# Fitting a nanobody to a SnoaL-like domain

How does a binder take hold of a surface where charged side chains, aromatic rings and bare loop backbone lie side by side? The nonpolar groups favor being covered, while each polar group that gives up its water needs a new partner. That is the problem posed by our target, a SnoaL-like domain-containing protein from Pseudomonadota.

Here is the target: MTLPAPIETYFTAEAPQEGPRFAAAFAPEAIVHDEGKSHRGPAEIEAWWKAAKAKYRHRAEPLEVTEARGKTVVRARVSGHFPGSPAMLTFTFGLSGDRITDLRIGG

And here is the starting nanobody: QWQLVESGGGLVQAGGSLRLSCTASGFTFSSYTMGWYRQTAGNEREWVAFINTGSETNYADSVKGRFTISRDNAKNTVYLQMNSLKPEDTAVYYCAAFKATGLMGLGENAYWGQGTPVTVSS

Every structure and binding verdict here comes from computation rather than experiment. Residues are numbered sequentially along each chain, without an antibody numbering scheme.

At the start, the binder's CDR3 makes most of the contacts. Its backbone hydrogen-bonds to target D34, E35 and Y56, its nonpolar side chains lie against a target helix, and its E108 forms a salt bridge with target K55. Binder F50 and F98 meet the target loop carrying P83 and G84.

Each step makes a mutation in the parent, our best design so far, and is judged against that parent. Try guessing as we go.

## Along CDR3

We begin with L103N. Binder L103 rests against target W48, A52 and H58, and its backbone hydrogen-bonds to target D34. After L103N, the predicted affinity for the target is far lower. The variant has no reliable placement, so we cannot read off new contacts. Presumably a polar amide, though close to leucine in size, is poor company for those rings. We keep leucine.

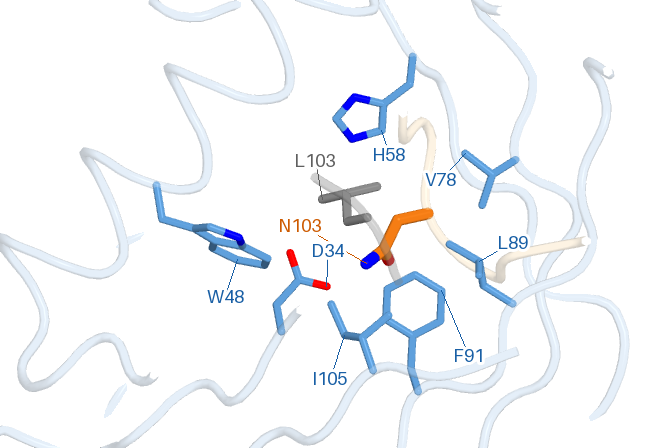
L103N laid onto the parent's pose, with the old side chain gray, the new one orange, and target residues including D34, W48 and H58 blue. Only one of the repeated predictions is pictured each time, with dashes for its possible hydrogen bonds; the text counts only contacts that most of the models share.

Next is A100K. Binder A100 only brushes target A87, L89 and G107. The A100K variant is predicted to bind the target more avidly than the parent.

The lysine hydrogen-bonds to the backbone of target P83, lies against target A87, and makes a backbone-to-backbone hydrogen bond with target G107. Elsewhere, binder N52 and N58 gain hydrogen bonds to the target backbone at P86 and S85, respectively, and the binder's own G107 bonds to target Y56, while binder F98 loses its packing on target G84. Lysine's reach probably lets it satisfy a loop carbonyl and settle the neighboring contacts. We carry A100K forward.

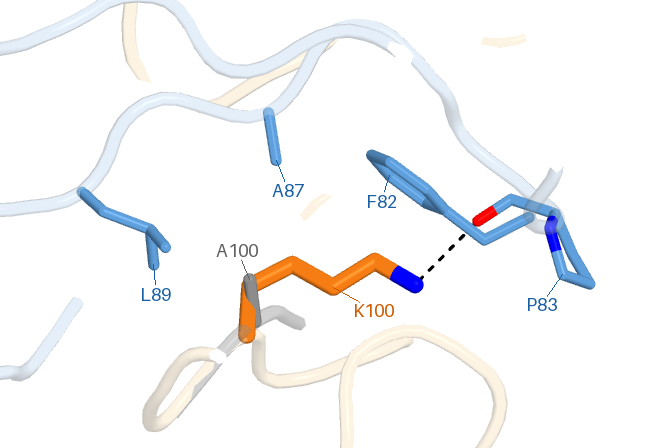
A100K beside target F82, P83, A87 and L89.

Now take G105Y, where the binder's glycine grazes target E35 and Y56. G105Y is expected to weaken binding. The tyrosine leans on target E35 and hydrogen-bonds to target K37, while binder L103 trades target A52 for F91 and I105. These added contacts don't explain the decline. Perhaps the loop prefers a backbone shape that glycine adopts most easily. The parent stands.

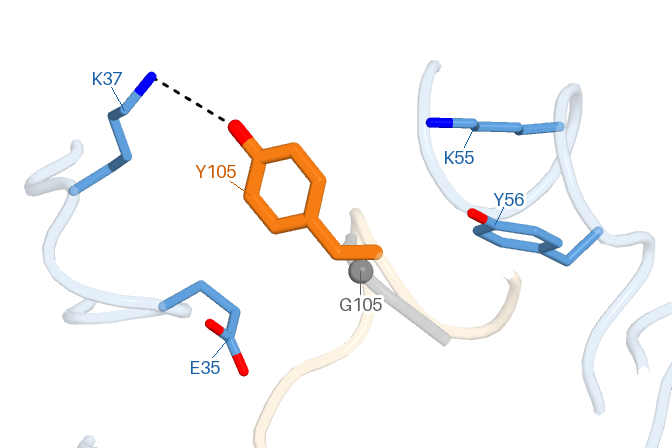
G105Y with target E35, K37, K55 and Y56.

## Facing the P83–P86 loop

F98I changes a CDR3 ring that now makes only glancing contact with target P83. It may render the binder less potent than the parent, by prediction. Isoleucine does sit against that proline, so the contacts offer no clear reason. The ring may help support the binder's own loop, and we retain it.

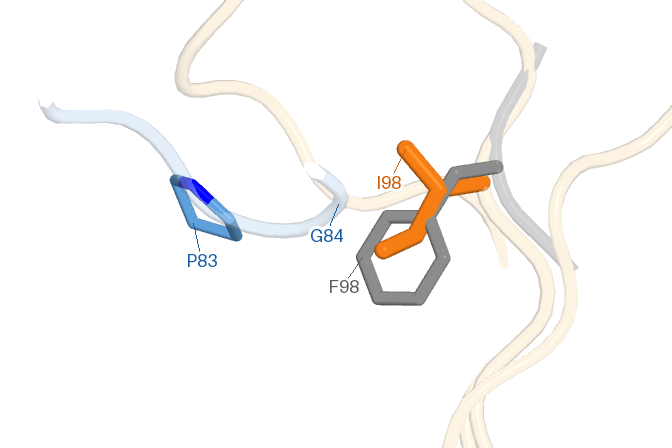
F98I next to target P83 and G84.

In CDR2 we try N52V. Binder N52 hydrogen-bonds to the backbone of target P86. After N52V, the computed affinity is lower. Valine merely skims target M88. Binder N58 loses its bond to target S85 and binder E56 its packing on target R77, although binder Y37 and F98 gain contacts with target G84. The likely cost is the amide's hydrogen bond, which valine's side chain cannot supply. Asparagine stays.

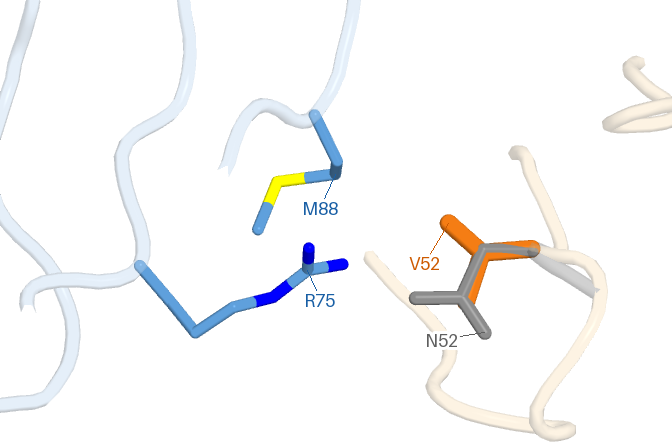
N52V near target R75 and M88, with the parent laid onto the new pose.

## Between the helix and the loops

Consider L106F. Binder L106 nestles against target Y56 and F82. This variant is predicted to bind far less avidly than the parent. The phenylalanine lies on target P83 instead, and the hydrogen bonds from binder K100 to target P83 and from binder G107 to target Y56 disappear. The ring seems unable to use leucine's seat, and we leave it behind.

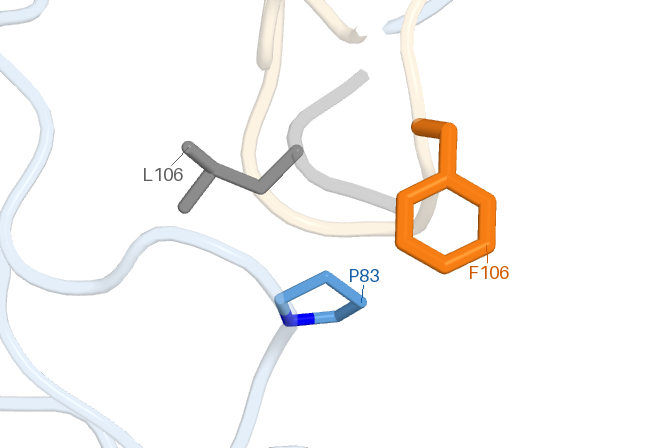
L106F and target P83, with the parent laid onto the new pose.

What about M104K? Binder M104 covers target A51 and A52, with backbone hydrogen bonds to target D34 and Y56. M104K is expected to weaken binding greatly.

Those backbone bonds survive, but the lysine turns to target E35 and K37, and the whole pose shifts. Binder F50 moves from target P83 and G84 to M88, and binder N52 loses its bond to target P86. A charged tip probably suits the small alanine patch much less than methionine does. The parent is unchanged.

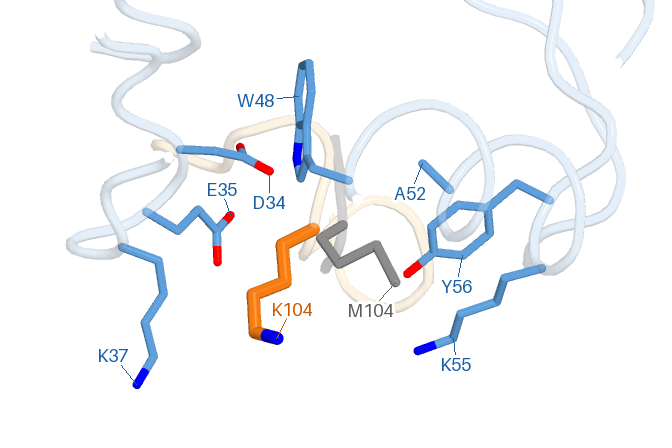
M104K among target D34, E35, K37, A52 and Y56.

With L106T, we return to the binder leucine that touches target Y56 and F82. In the prediction, L106T may make the binder far less potent than the parent. Threonine hardly reaches target Y56, and binder K100 and N58 lose their hydrogen bonds to the target loop. It is plausibly too short and too polar to span the aromatic rings, so leucine remains.

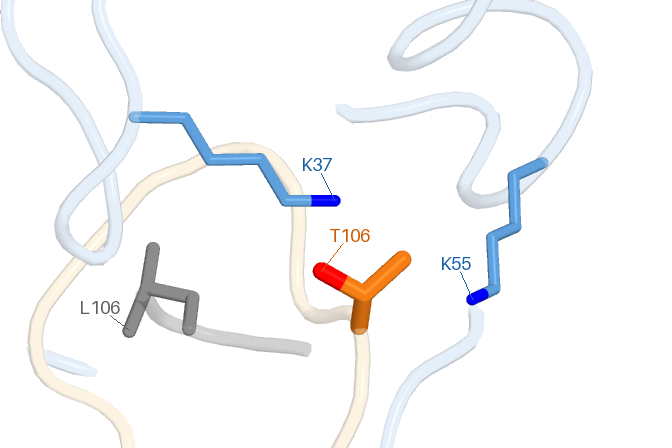
L106T with target K37 and K55, the parent overlaid on the new pose.

Over in CDR2, F50N replaces a binder ring lying on target P83 and G84. After F50N, the modelled affinity is lower. Asparagine makes only faint contact with target G84 and P86, and binder N58 lets go of target S85. A reasonable inference is that an amide without a hydrogen-bond partner is a poor match for this proline-bearing surface. We set it aside.

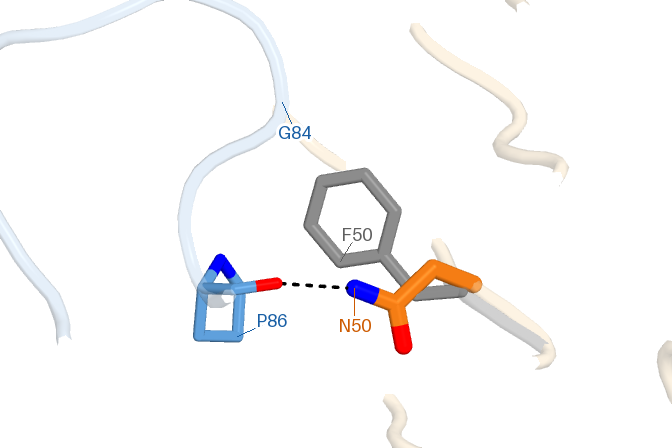
F50N by target G84 and P86, the parent overlaid on the new pose.

Now L106V, again at the binder's contact with target Y56 and F82. The L106V variant is predicted to bind less avidly than the parent. Valine keeps both partners and adds target P83, but binder K100 and G107 lose their bonds to target P83 and Y56, and binder E108 comes near the like-charged target E35. Staying nonpolar may limit the damage, while the shorter reach seems to pull the loop out of position. We stay with the parent.

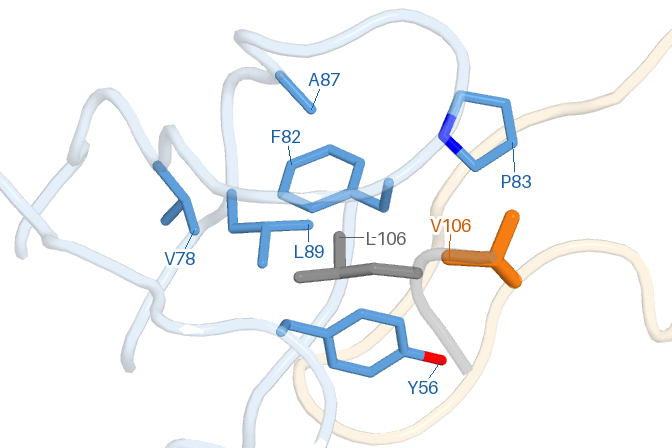
L106V amid target residues including Y56, F82 and P83.

## Around E35 and Y56

N109K alters a CDR3 residue that has no consistent contact with the target. The mutation is expected to weaken binding sharply. No dependable pose emerges, and there is no lost direct contact to blame. The asparagine may help shape CDR3, though that is a guess. It stays.

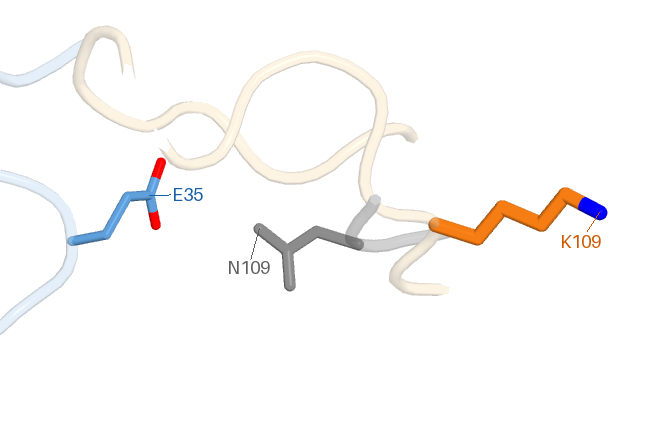
N109K laid onto the parent's pose, with target E35.

M104L exchanges one nonpolar side chain for another where the binder meets target A51 and A52. It may leave the binder with far lower predicted potency than the parent. The variant cannot be placed with confidence. Since lysine also fares badly, the site may need a chain that is both nonpolar and unbranched. We keep methionine.

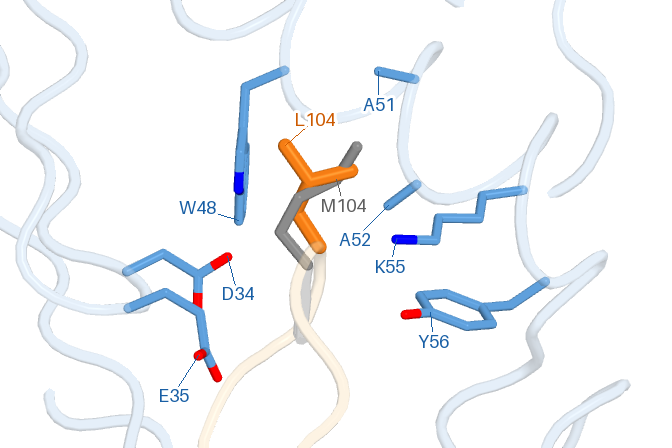
M104L with target residues including W48, A51, A52 and Y56.

L106G removes the binder side chain that spans target Y56 and F82. After L106G, the predicted affinity is much lower. Glycine just grazes target E35, binder K100 loses its hold on target P83 and A87, and binder G107 loses its bond to target Y56. This suggests that leucine, which we retain, braces its neighbors as well as covering the rings.

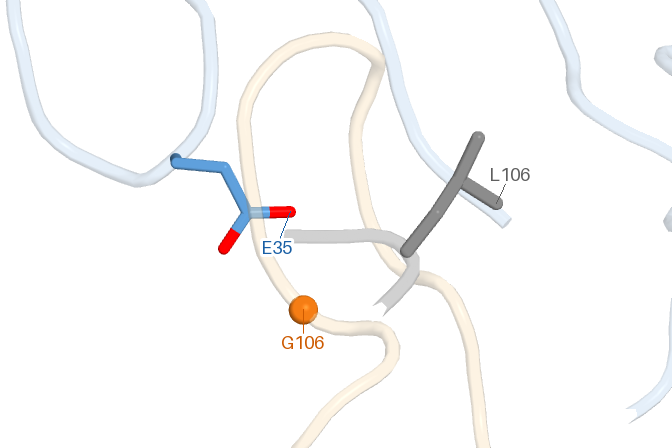
L106G and target E35, with the parent laid onto the new pose.

Then comes G105I, at the binder glycine in light contact with target E35 and Y56. This variant is expected to bind far less avidly than the parent. We get no trustworthy pose. Isoleucine branches right beside the backbone, which may restrict the loop more severely than tyrosine does. Glycine stays.

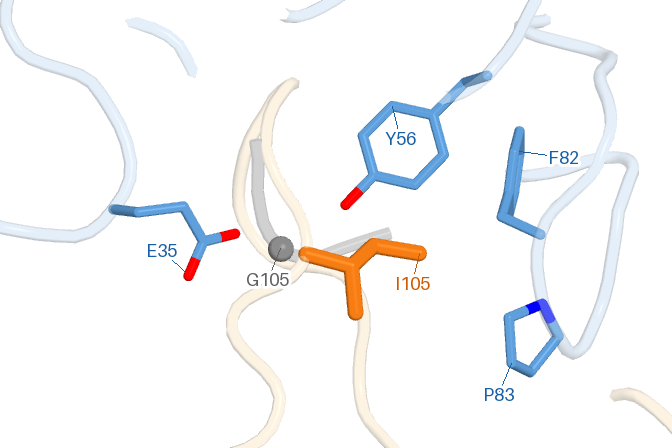
G105I with target E35, Y56, F82 and P83.

## The P83 and E35 sides of the site

F50A puts a methyl group in place of the binder side chain resting on target P83 and G84. F50A is expected to improve binding greatly.

Alanine still touches target P83, and the binder's framework residue W47 now joins it there. Binder N52 settles against target G84, and binder N58 exchanges its bond to the backbone of target S85 for one to that of F82. Binder E56 no longer packs against target R77. Removing bulk probably lets the target loop sit closer, without the unpaired polar group that asparagine brings. The new parent carries A100K and F50A.

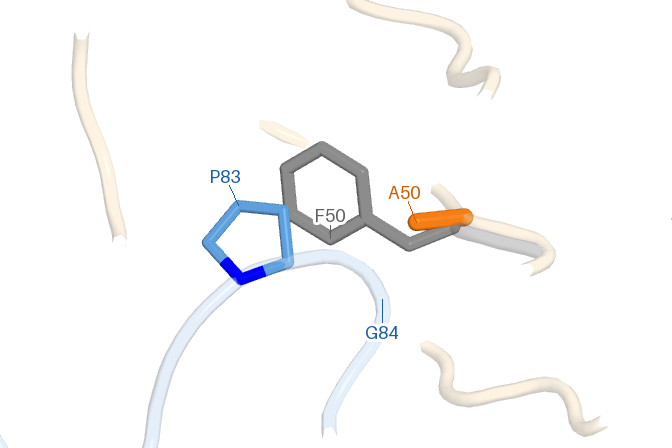
F50A at target P83 and G84, with the earlier parent laid onto the new pose.

On this parent we try G105P. Binder G105 now hydrogen-bonds through its backbone to target E35. By prediction, G105P may render the binder much less potent. Proline presses on target E35 and Y56 but has no backbone NH to donate. Binder M104 also loses its bond to target Y56, and binder K100 its bond to target P83. The rigid ring probably distorts the loop, and we drop it.

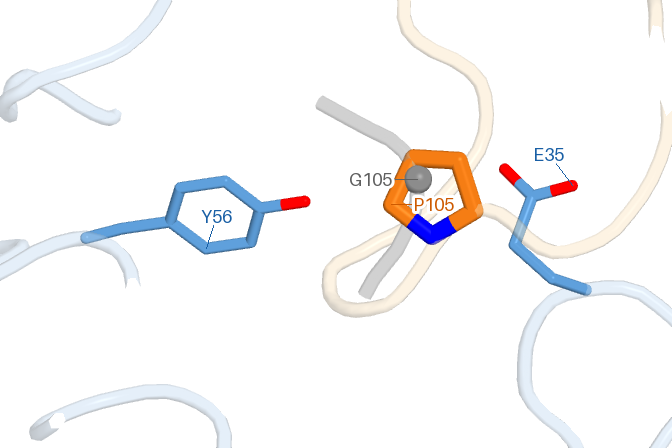
G105P beside target E35 and Y56.

G105V replaces that same binder glycine, with its backbone bond to target E35. After G105V, the computed affinity is far lower. The complex has no convincing arrangement to inspect. As with isoleucine, branching next to the backbone may prevent the shape this loop needs. The parent holds.

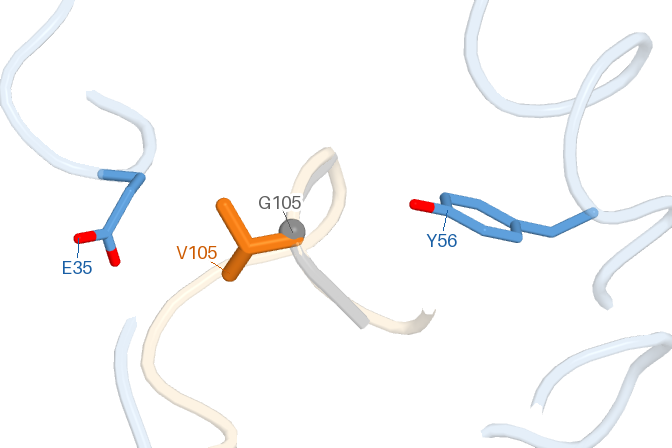
G105V alongside target E35 and Y56.

In CDR1, T33V swaps a hydroxyl for a methyl on a binder residue that scarcely meets target P83 and G84. The T33V variant is predicted to bind much less avidly than the parent. Valine only brushes target G84, and binder K100 gains packing on target F82, which does not account for so large a drop. The hydroxyl may matter within the binder itself, and we keep threonine.

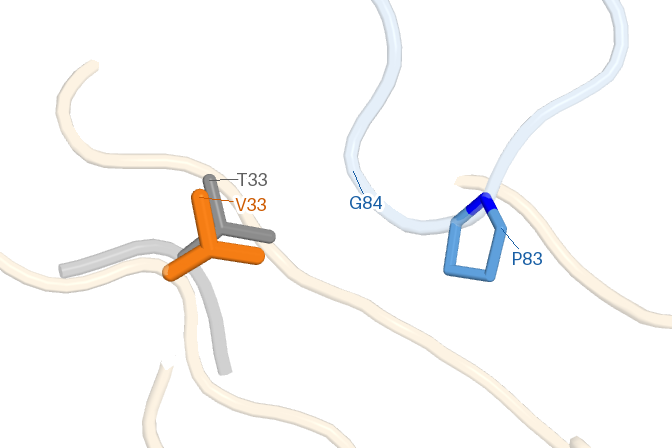
T33V near target P83 and G84.

## The interface as a whole

The best design overall carries F50A and A100K. It is predicted to bind far better than the starting nanobody, and its interface is modelled with confidence.

Here is its sequence: QWQLVESGGGLVQAGGSLRLSCTASGFTFSSYTMGWYRQTAGNEREWVAAINTGSETNYADSVKGRFTISRDNAKNTVYLQMNSLKPEDTAVYYCAAFKKTGLMGLGENAYWGQGTPVTVSS

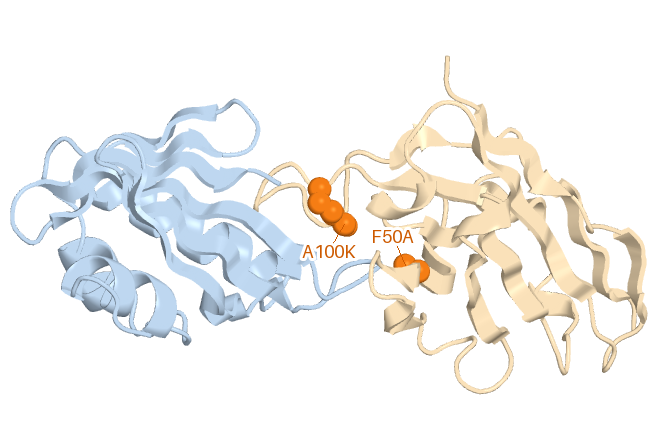
The whole final complex, with the target pale blue, the binder pale orange, and the side chains changed by F50A and A100K as orange spheres.

So what does this target want from a binder? Near its helix, the predictions favor nonpolar side chains of particular shapes: binder L103 against target W48, A52, H58 and I105, the unbranched binder M104 over target A51 and A52, and binder L106 against target Y56 and F82. They favor glycine at binder position 105, within a stretch whose backbone bonds to target D34, E35 and Y56. The modelled salt bridges, binder E108 to target K55 and binder E56 to target R77, remain untested by mutation.

At the target's P83 loop, the predictions favor a small nonpolar residue at binder position 50, with binder W47 and F98 also meeting the proline. Around them they favor side chains that can hydrogen-bond to the target backbone, as binder K100, N52 and N58 do.

They argue against polar replacements at binder positions 50, 103, 104 and 106, against resizing L106, and especially against proline or branching next to the backbone at 105. They also favor keeping binder T33 and N109, which seem to matter despite having little or no contact with the target.